# Minibinder mutations against a molybdopterin dinucleotide-binding domain-containing protein

Target sequence: MSTSAEGLSLVIIAHEDIYTSIARQREGLGAAYQERAATVVLSPAALGQLGLRDGDLIQLTGAAGTVVVKGTSDSAVEEGIGLMPISPYSNFLAGDDAVQGCMLNLRHIRVTARGAEGDVTPLSDLLVGWAHG

Starting binder sequence: MSNREFIKELIEESRRTGESFRDVVRRALARIEKYSESNRRLLIALAGYPFDADELEKYVLNQ

A model of the two together, with the target as the first chain:
């Protein structure tokens, strides 16, 4: 398992998350929603290989995009797997090949993870943050 | 098309047709190859999460 400067390879599985839905229902797309949505849950071994603790920032780089989210650990999570709530954060990592008709297949999003500094990627960056030319 | 303009058009379509924002996005996703790279990334980011048009407008267009 490589922990080089290139980062740790993971497969992200995005899932519906009731706590993220509750935060949205209560306060909309505000800070509480962003805090819950911008997370990835790894195995303790994976977080340790990255040299990180619960709450530290992780840069995830997928086929088409990069996000910075907060990492946590759960011993029920298998090594090599990261769990994320379905949100613009998880979806931004998916490539065009995840599109199947009118739906997305978010069960096998391949990413590279590494420790990050700064802040969680703002939700606005994911939706409208690119320069328009 | 800029992503801000594209989101605005999706919201306006939802309001004009009475379809939910999610359904408007799903129809667009089914034809994803017709959009610019930036607009495709936006559609993918929005898909699978049931945004409400009013909610998204407040967050994205009205800052």
């Amino acid at each position: 398992m490589s922990t080089s400067a290139e980062g740790l390879s993971l497969v992200i599985i995005a899932h519906e998350d009731i706590y993220t839905s509750i935060a949205r229902q209560r306060e909309g797309l505000g800070a509480a929603y962003q805090e819950r949505a911008a997370t990835v849950v790894l195995s303790p071994a994976a977080l340790g290989q990255l040299g990180l603790r619960d709450g530290d920032l992780i840069q995830l780089t997928g086929a088409a995009g990069t996000v910075v989210v907060k990492g946590t650990s759960d011993s029920a999570v298998e090594e090599g797997i990261g769990l994320m709530p379905i949100s613009p954060y998880s979806n931004f990592l998916a490539g065009d090949d995840a599109v199947q008709g009118c739906m997305l297949n978010l069960r096998h999003i391949r990413v590279t993870a590494r420790g990050a500094e700064g802040d969680v990627t703002p939700l606005s960056d994911l939706l409208v943050g690119w320069a328009h030319g | 098309m800029s992503n801000r303009e594209f989101i605005k058009e999706l919201i306006e379509e939802s309001r004009r047709t009475g379809e939910s924002f999610r359904d408007v996005v799903r129809r667009a996703l089914a034809r994803i190859e017709k959009y610019s790279e930036s607009n495709r990334r936006l559609l993918i980011a929005l898909a699978g999460y049931p945004f409400d048009a009013d909610e998204l407008e407040k967050y994205v267009l009205n800052q």

All structures and binding outcomes described here are computed predictions, not measurements.

## 1. R26->F

Binder R26, in helix 2, lies against target C102. Given R26->F, predicted binding drops relative to the starting design. The model finds no reliable placement for this binder, so the cause is uncertain, but a rigid ring may fit poorly where a flexible, charged side chain sat.

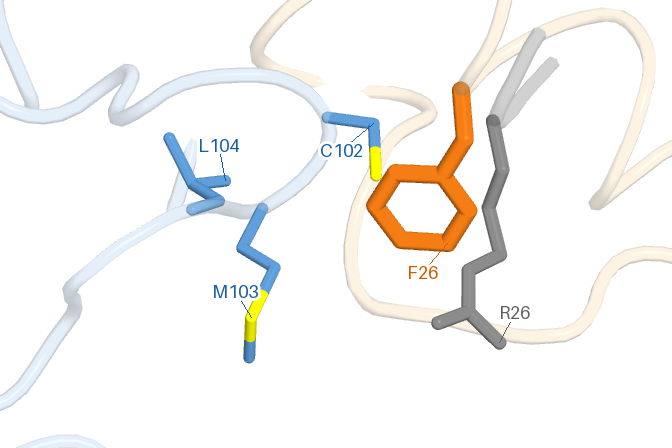
R26->F near target C102, M103 and L104, with the old side chain in gray, the new one in orange and target residues in blue. The close-ups each come from a single predicted structure, whose polar contacts are dashed; the text counts only contacts that most of the models share.

## 2. N3->F

Binder N3, in helix 1, only grazes target L127, V128 and W130. Next to the starting design, the N3->F variant is predicted to bind worse. Its position on the target is uncertain, so contacts cannot explain the loss.

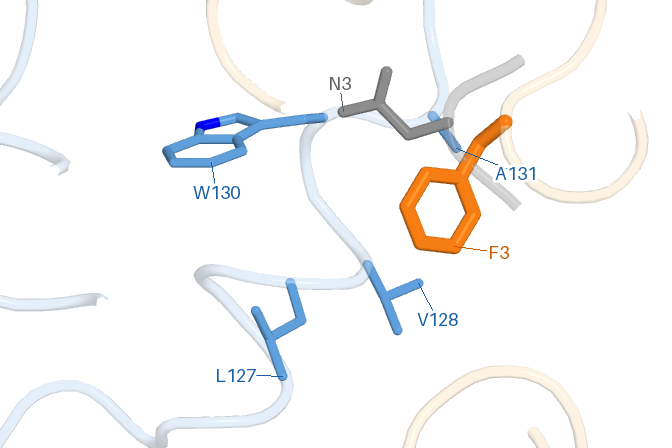
N3->F near target L127, V128, W130 and A131.

## 3. S2->T

Binder S2, in the N-terminal loop, has no lasting contact with the target. S2->T leaves predicted binding essentially unmoved. T2 also stays out of the interface, which probably explains why its extra methyl group matters little.

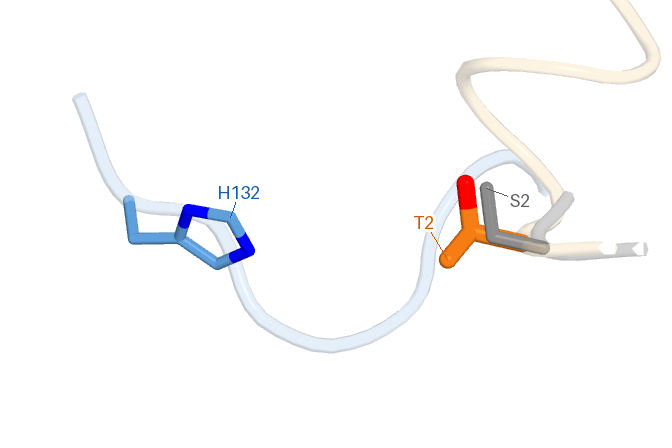
S2->T with target H132.

## 4. I44->V

Binder I44, in helix 3, rests against target N91, V99 and L104, and its backbone hydrogen-bonds to N91. Given I44->V, modelled binding drops. No dependable bound structure emerges, but valine is one carbon smaller and may leave this largely hydrophobic patch underfilled.

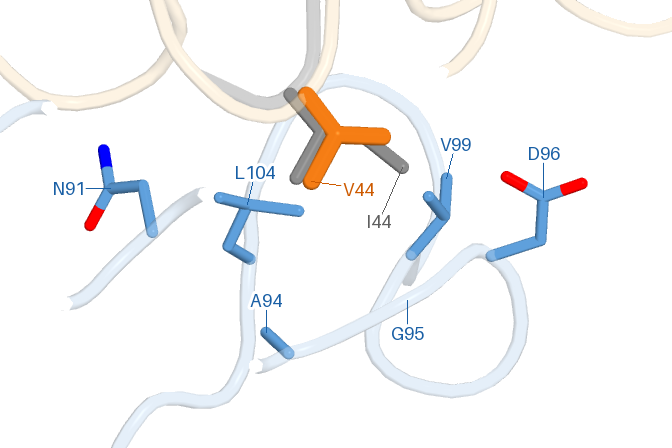
I44->V among target N91, D96, V99 and L104.

## 5. A47->N

Binder A47, in the loop after helix 3, touches target L104 and hydrogen-bonds through its backbone to target N91. Next to the starting design, the A47->N variant is predicted to bind about equally well. N47 keeps both interactions, plausibly because a backbone bond depends little on the side chain. Other contacts shift without a net benefit.

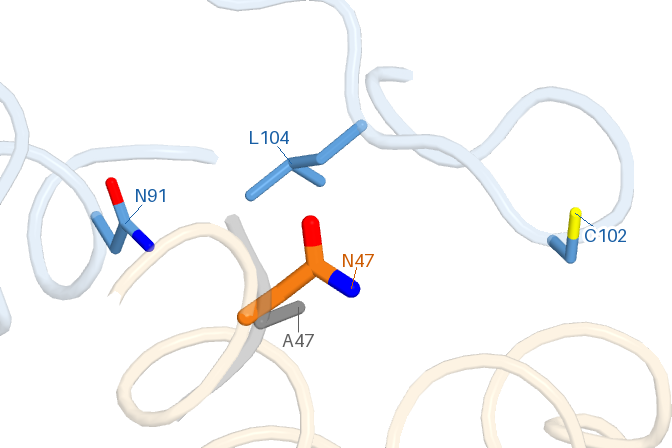
A47->N near target N91, C102 and L104.

## 6. D52->T

Binder D52, in the loop before helix 4, brushes target R24. D52->T pushes computed binding neither up nor down. T52 is just as marginal, suggesting that the acidic group contributes little despite the nearby arginine. Elsewhere, binder L46 meets target L127, while binder R26 and Y59 lose target C102 and S124, respectively.

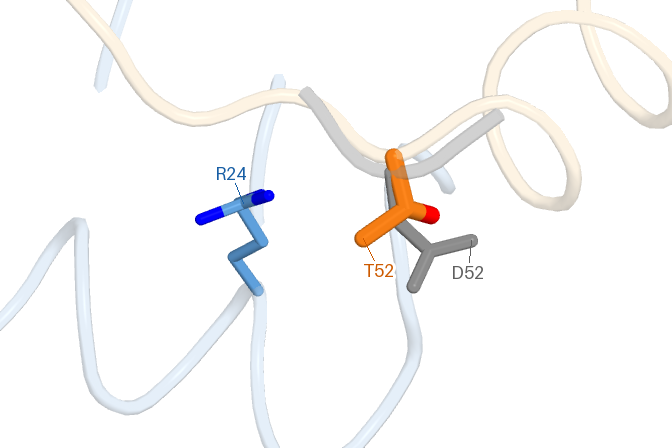
D52->T beside target R24.

## 7. R26->L

R26->L puts a branched hydrocarbon in place of the binder arginine that touches target C102. Given this mutation, predicted binding drops. The complex cannot be placed with confidence. Since leucine and phenylalanine both fare worse, arginine's charge or reach may matter, whether to the interface or to the binder's own fold.

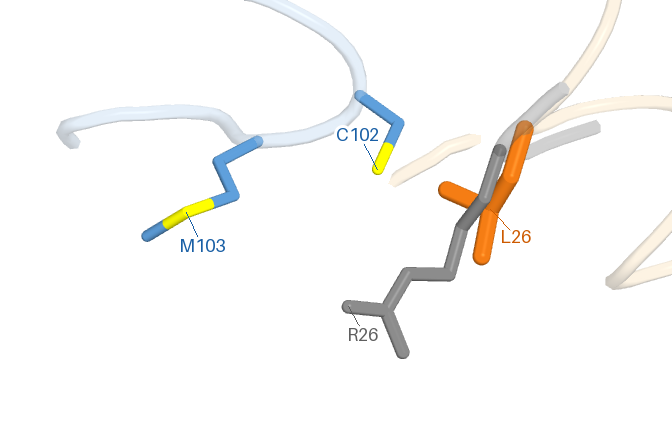
R26->L near target C102 and M103.

## 8. A30->K

Binder A30, one helical turn beyond R26, also contacts target C102. Next to the starting design, still the best design so far, the A30->K variant is expected to bind about equally well. K30 retains the contact, and its charged tip probably extends into solvent.

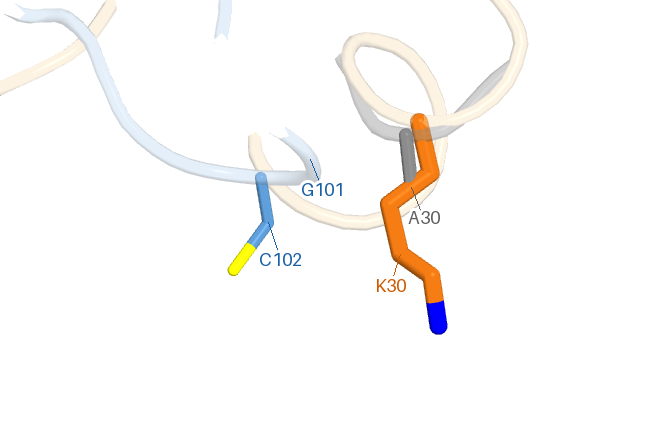
A30->K near target G101 and C102.

## 9. Y49->T

Binder Y49, in the loop between helices 3 and 4, lies against target R24 and Y33 and hydrogen-bonds to R24. Y49->T pushes predicted binding sharply upward, and this becomes the best design so far.

T49 gives up the tyrosine's contacts and touches target S87 instead. Binder P50 trades its backbone hydrogen bond to target R24 for packing against that residue, binder F51 also meets R24, and binder L46 reaches target L127. Binder E55 loses target L29, and binder E37 no longer sits near the like-charged target D96. The smaller side chain probably lets the whole loop seat better, which would explain why removing a well-connected residue helps.

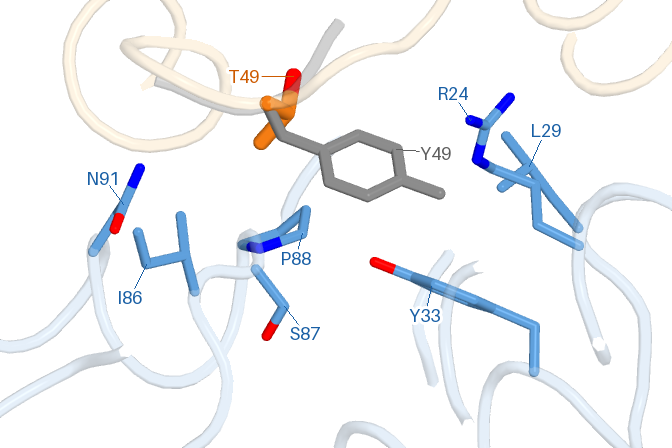
Y49->T among target R24, Y33, S87 and P88.

## 10. A30->F

In the binder carrying T49, A30->F replaces the alanine beside target C102 with an aromatic residue. Given this mutation, modelled binding stays level. F30 contacts target G101 instead. Together with the lysine result, this suggests an edge position that has room for bulk but gains little from it.

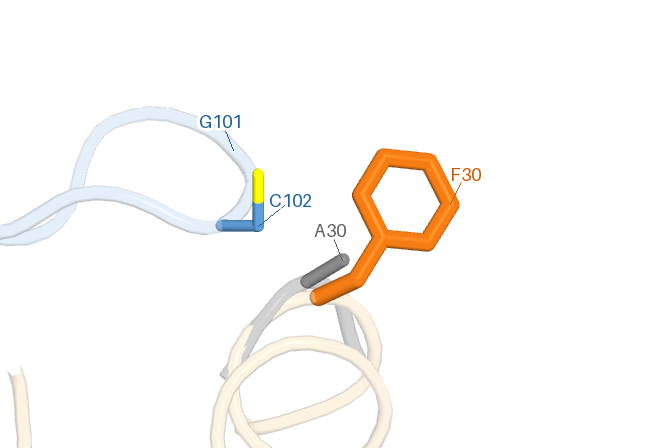
A30->F near target G101 and C102.

## 11. Y59->R

Binder Y59, in helix 4, nestles among target L29, L123, S124 and L127 and hydrogen-bonds to the S124 backbone. Next to the best design so far, the Y59->R variant is predicted to bind far worse.

R59 touches target L29 and hydrogen-bonds to its backbone, but loses target L123, S124 and L127. This leucine-rich surface probably suits an aromatic ring much better than a charged group. Contacts gained elsewhere, including binder V60 with target V128, do not compensate.

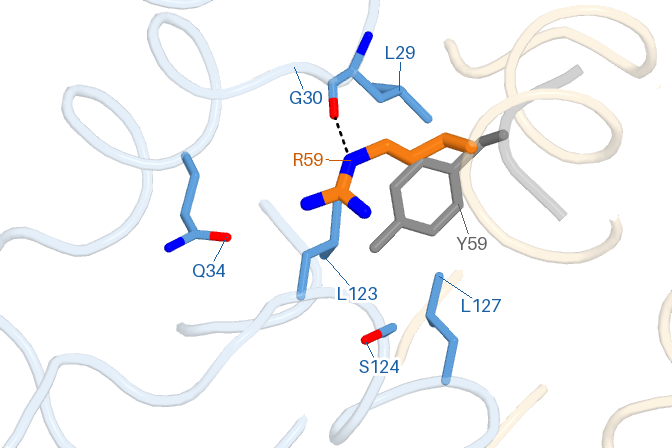
Y59->R among target L29, L123, S124 and L127.

## 12. N3->D

In the best design so far, binder N3 has only glancing contact with target L127 and V128. N3->D pushes computed binding downward.

D3 settles against target V128, while binder R41 loses its hydrogen bonds to the backbone of target F92 and A94 and bonds to that of target A64 instead. Either this rearrangement or the cost of placing a charge beside hydrophobic residues could account for the decline.

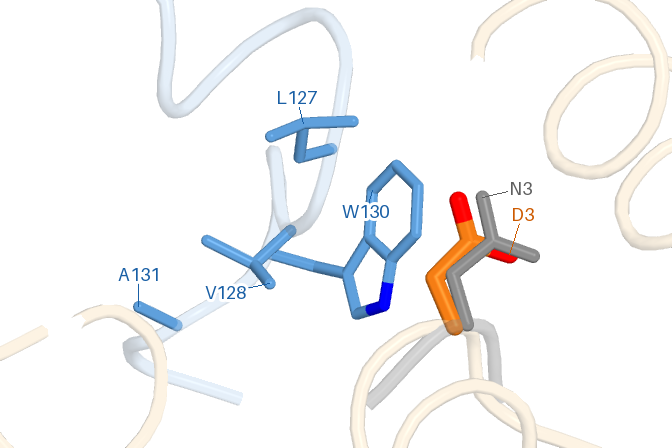
N3->D near target L127, V128, W130 and A131.

## 13. P50->G

Binder P50, next to T49 in the loop, leans on target R24. Given P50->G, predicted binding rises, and the mutation is carried forward with T49.

G50 forms a backbone hydrogen bond to target R24, and binder T49 gains contact with target P88, although binder I44 loses contact with target D96. Glycine allows backbone angles that proline forbids, which may let the loop recover this bond while staying well seated.

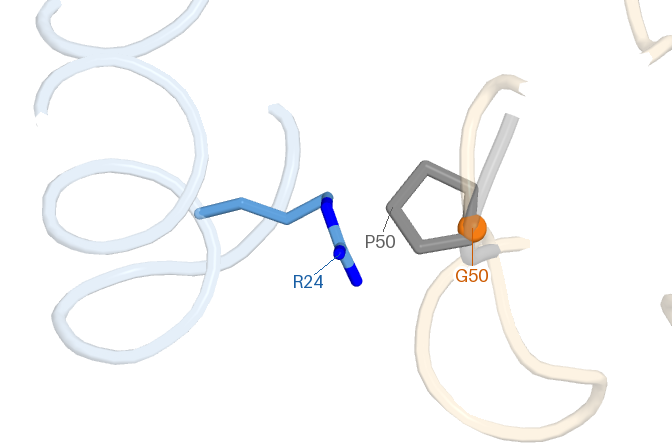
P50->G beside target R24.

## 14. A45->I

Binder A45, in helix 3, touches target P88 and makes a backbone hydrogen bond to target N91. Next to the best design so far, the A45->I variant is predicted to bind better, and I45 is kept alongside T49 and G50.

I45 preserves both interactions and also reaches target F92, probably filling hydrophobic space that alanine leaves open. Binder N3 now contacts target L127 and hydrogen-bonds to its backbone, and binder I44 shifts its packing from target N91 to D96. The gain comes despite the loss of binder R40's salt bridge to target D96 and binder L42's contact with target L127.

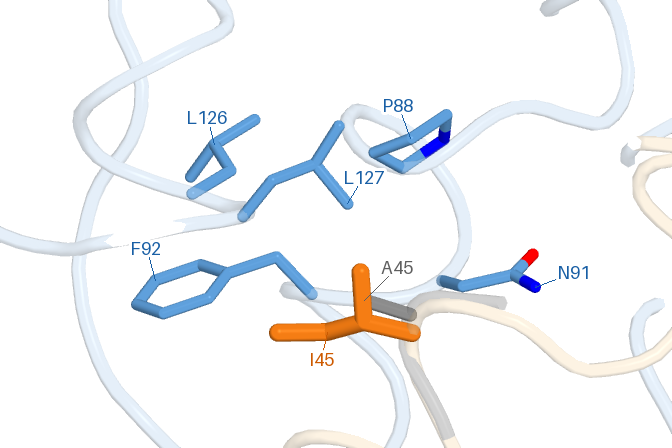
A45->I among target P88, N91, F92 and L127.

## 15. R4->L

Binder R4, in helix 1, just skims target V128. R4->L leaves expected binding about where it was, and the mutation is not kept. L4 has no persistent target contact, consistent with a peripheral position. Binder I7 and L42 gain contact with target L127, perhaps offsetting packing lost by binder N3 and Q63.

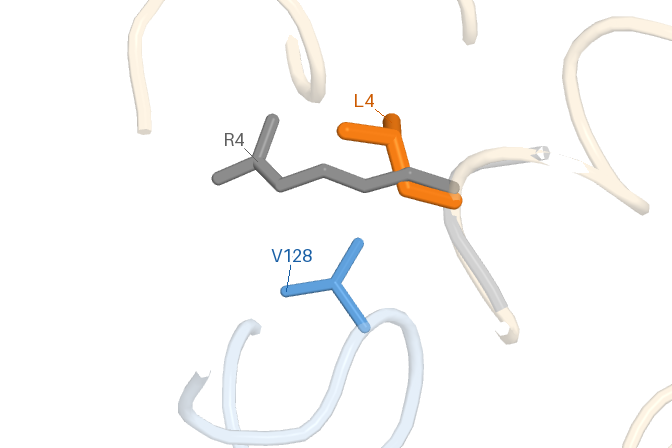
R4->L near target V128.

## 16. L29->A

Binder L29, in helix 2, sits against the target loop residues V99, C102, M103 and L104. Given L29->A, predicted binding drops. A29 retains only a faint contact with target L104, and binder R26 and A30 both lose target C102. The leucine therefore appears to anchor helix 2 on this loop, a role for which a methyl group is probably too short.

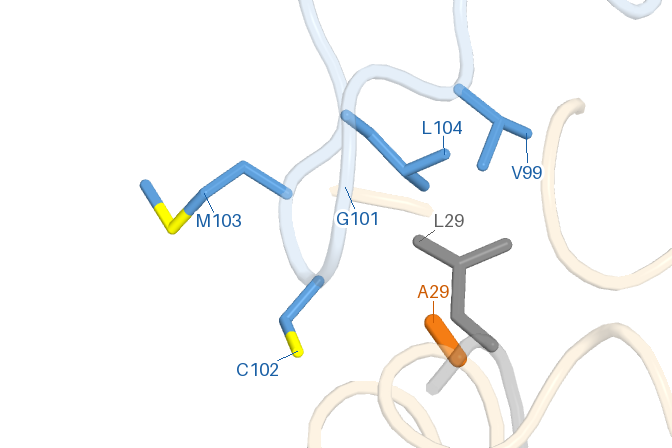
Binder L29->A near target V99, C102, M103 and L104.

## Overall best design

The best design combines A45->I, Y49->T and P50->G. It is predicted to bind far better than the starting design, and its interface is modelled with confidence.

Final binder sequence: MSNREFIKELIEESRRTGESFRDVVRRALARIEKYSESNRRLLIILAGTGFDADELEKYVLNQ

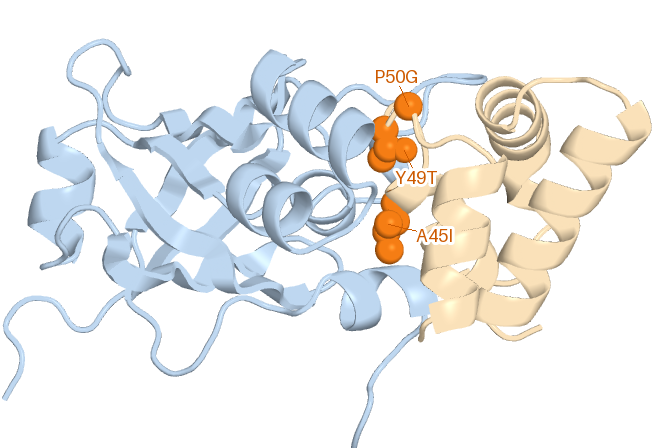
The final complex, with the target in pale blue, the binder in pale orange and the side chains changed by A45->I, Y49->T and P50->G as orange spheres.

## What the target wants from a binder

The predictions favor substantial hydrophobic side chains at the main anchors: binder L29 against target V99 and C102 to L104, binder I44 against target V99 and L104, and binder I45 against target P88 and F92. Binder Y59 supplies a ring for target L29, L123 and L127, along with a hydrogen bond to the target S124 backbone.

In the binder loop, they favor a small T49 and a flexible G50, with F51 providing aromatic packing. Polar contacts in the final model include bonds from the backbone of binder residues 44, 45 and 47 to target N91. Binder R41 and E55 form salt bridges to target D96 and R24, respectively, though neither is tested by mutation.

The predictions disfavor shrinking binder L29 or I44, replacing Y59 with arginine, making R26 hydrophobic, and putting phenylalanine or aspartate at position 3. Binder positions 2, 4, 30, 47 and 52 tolerate the mutations tried but offer no predicted gain.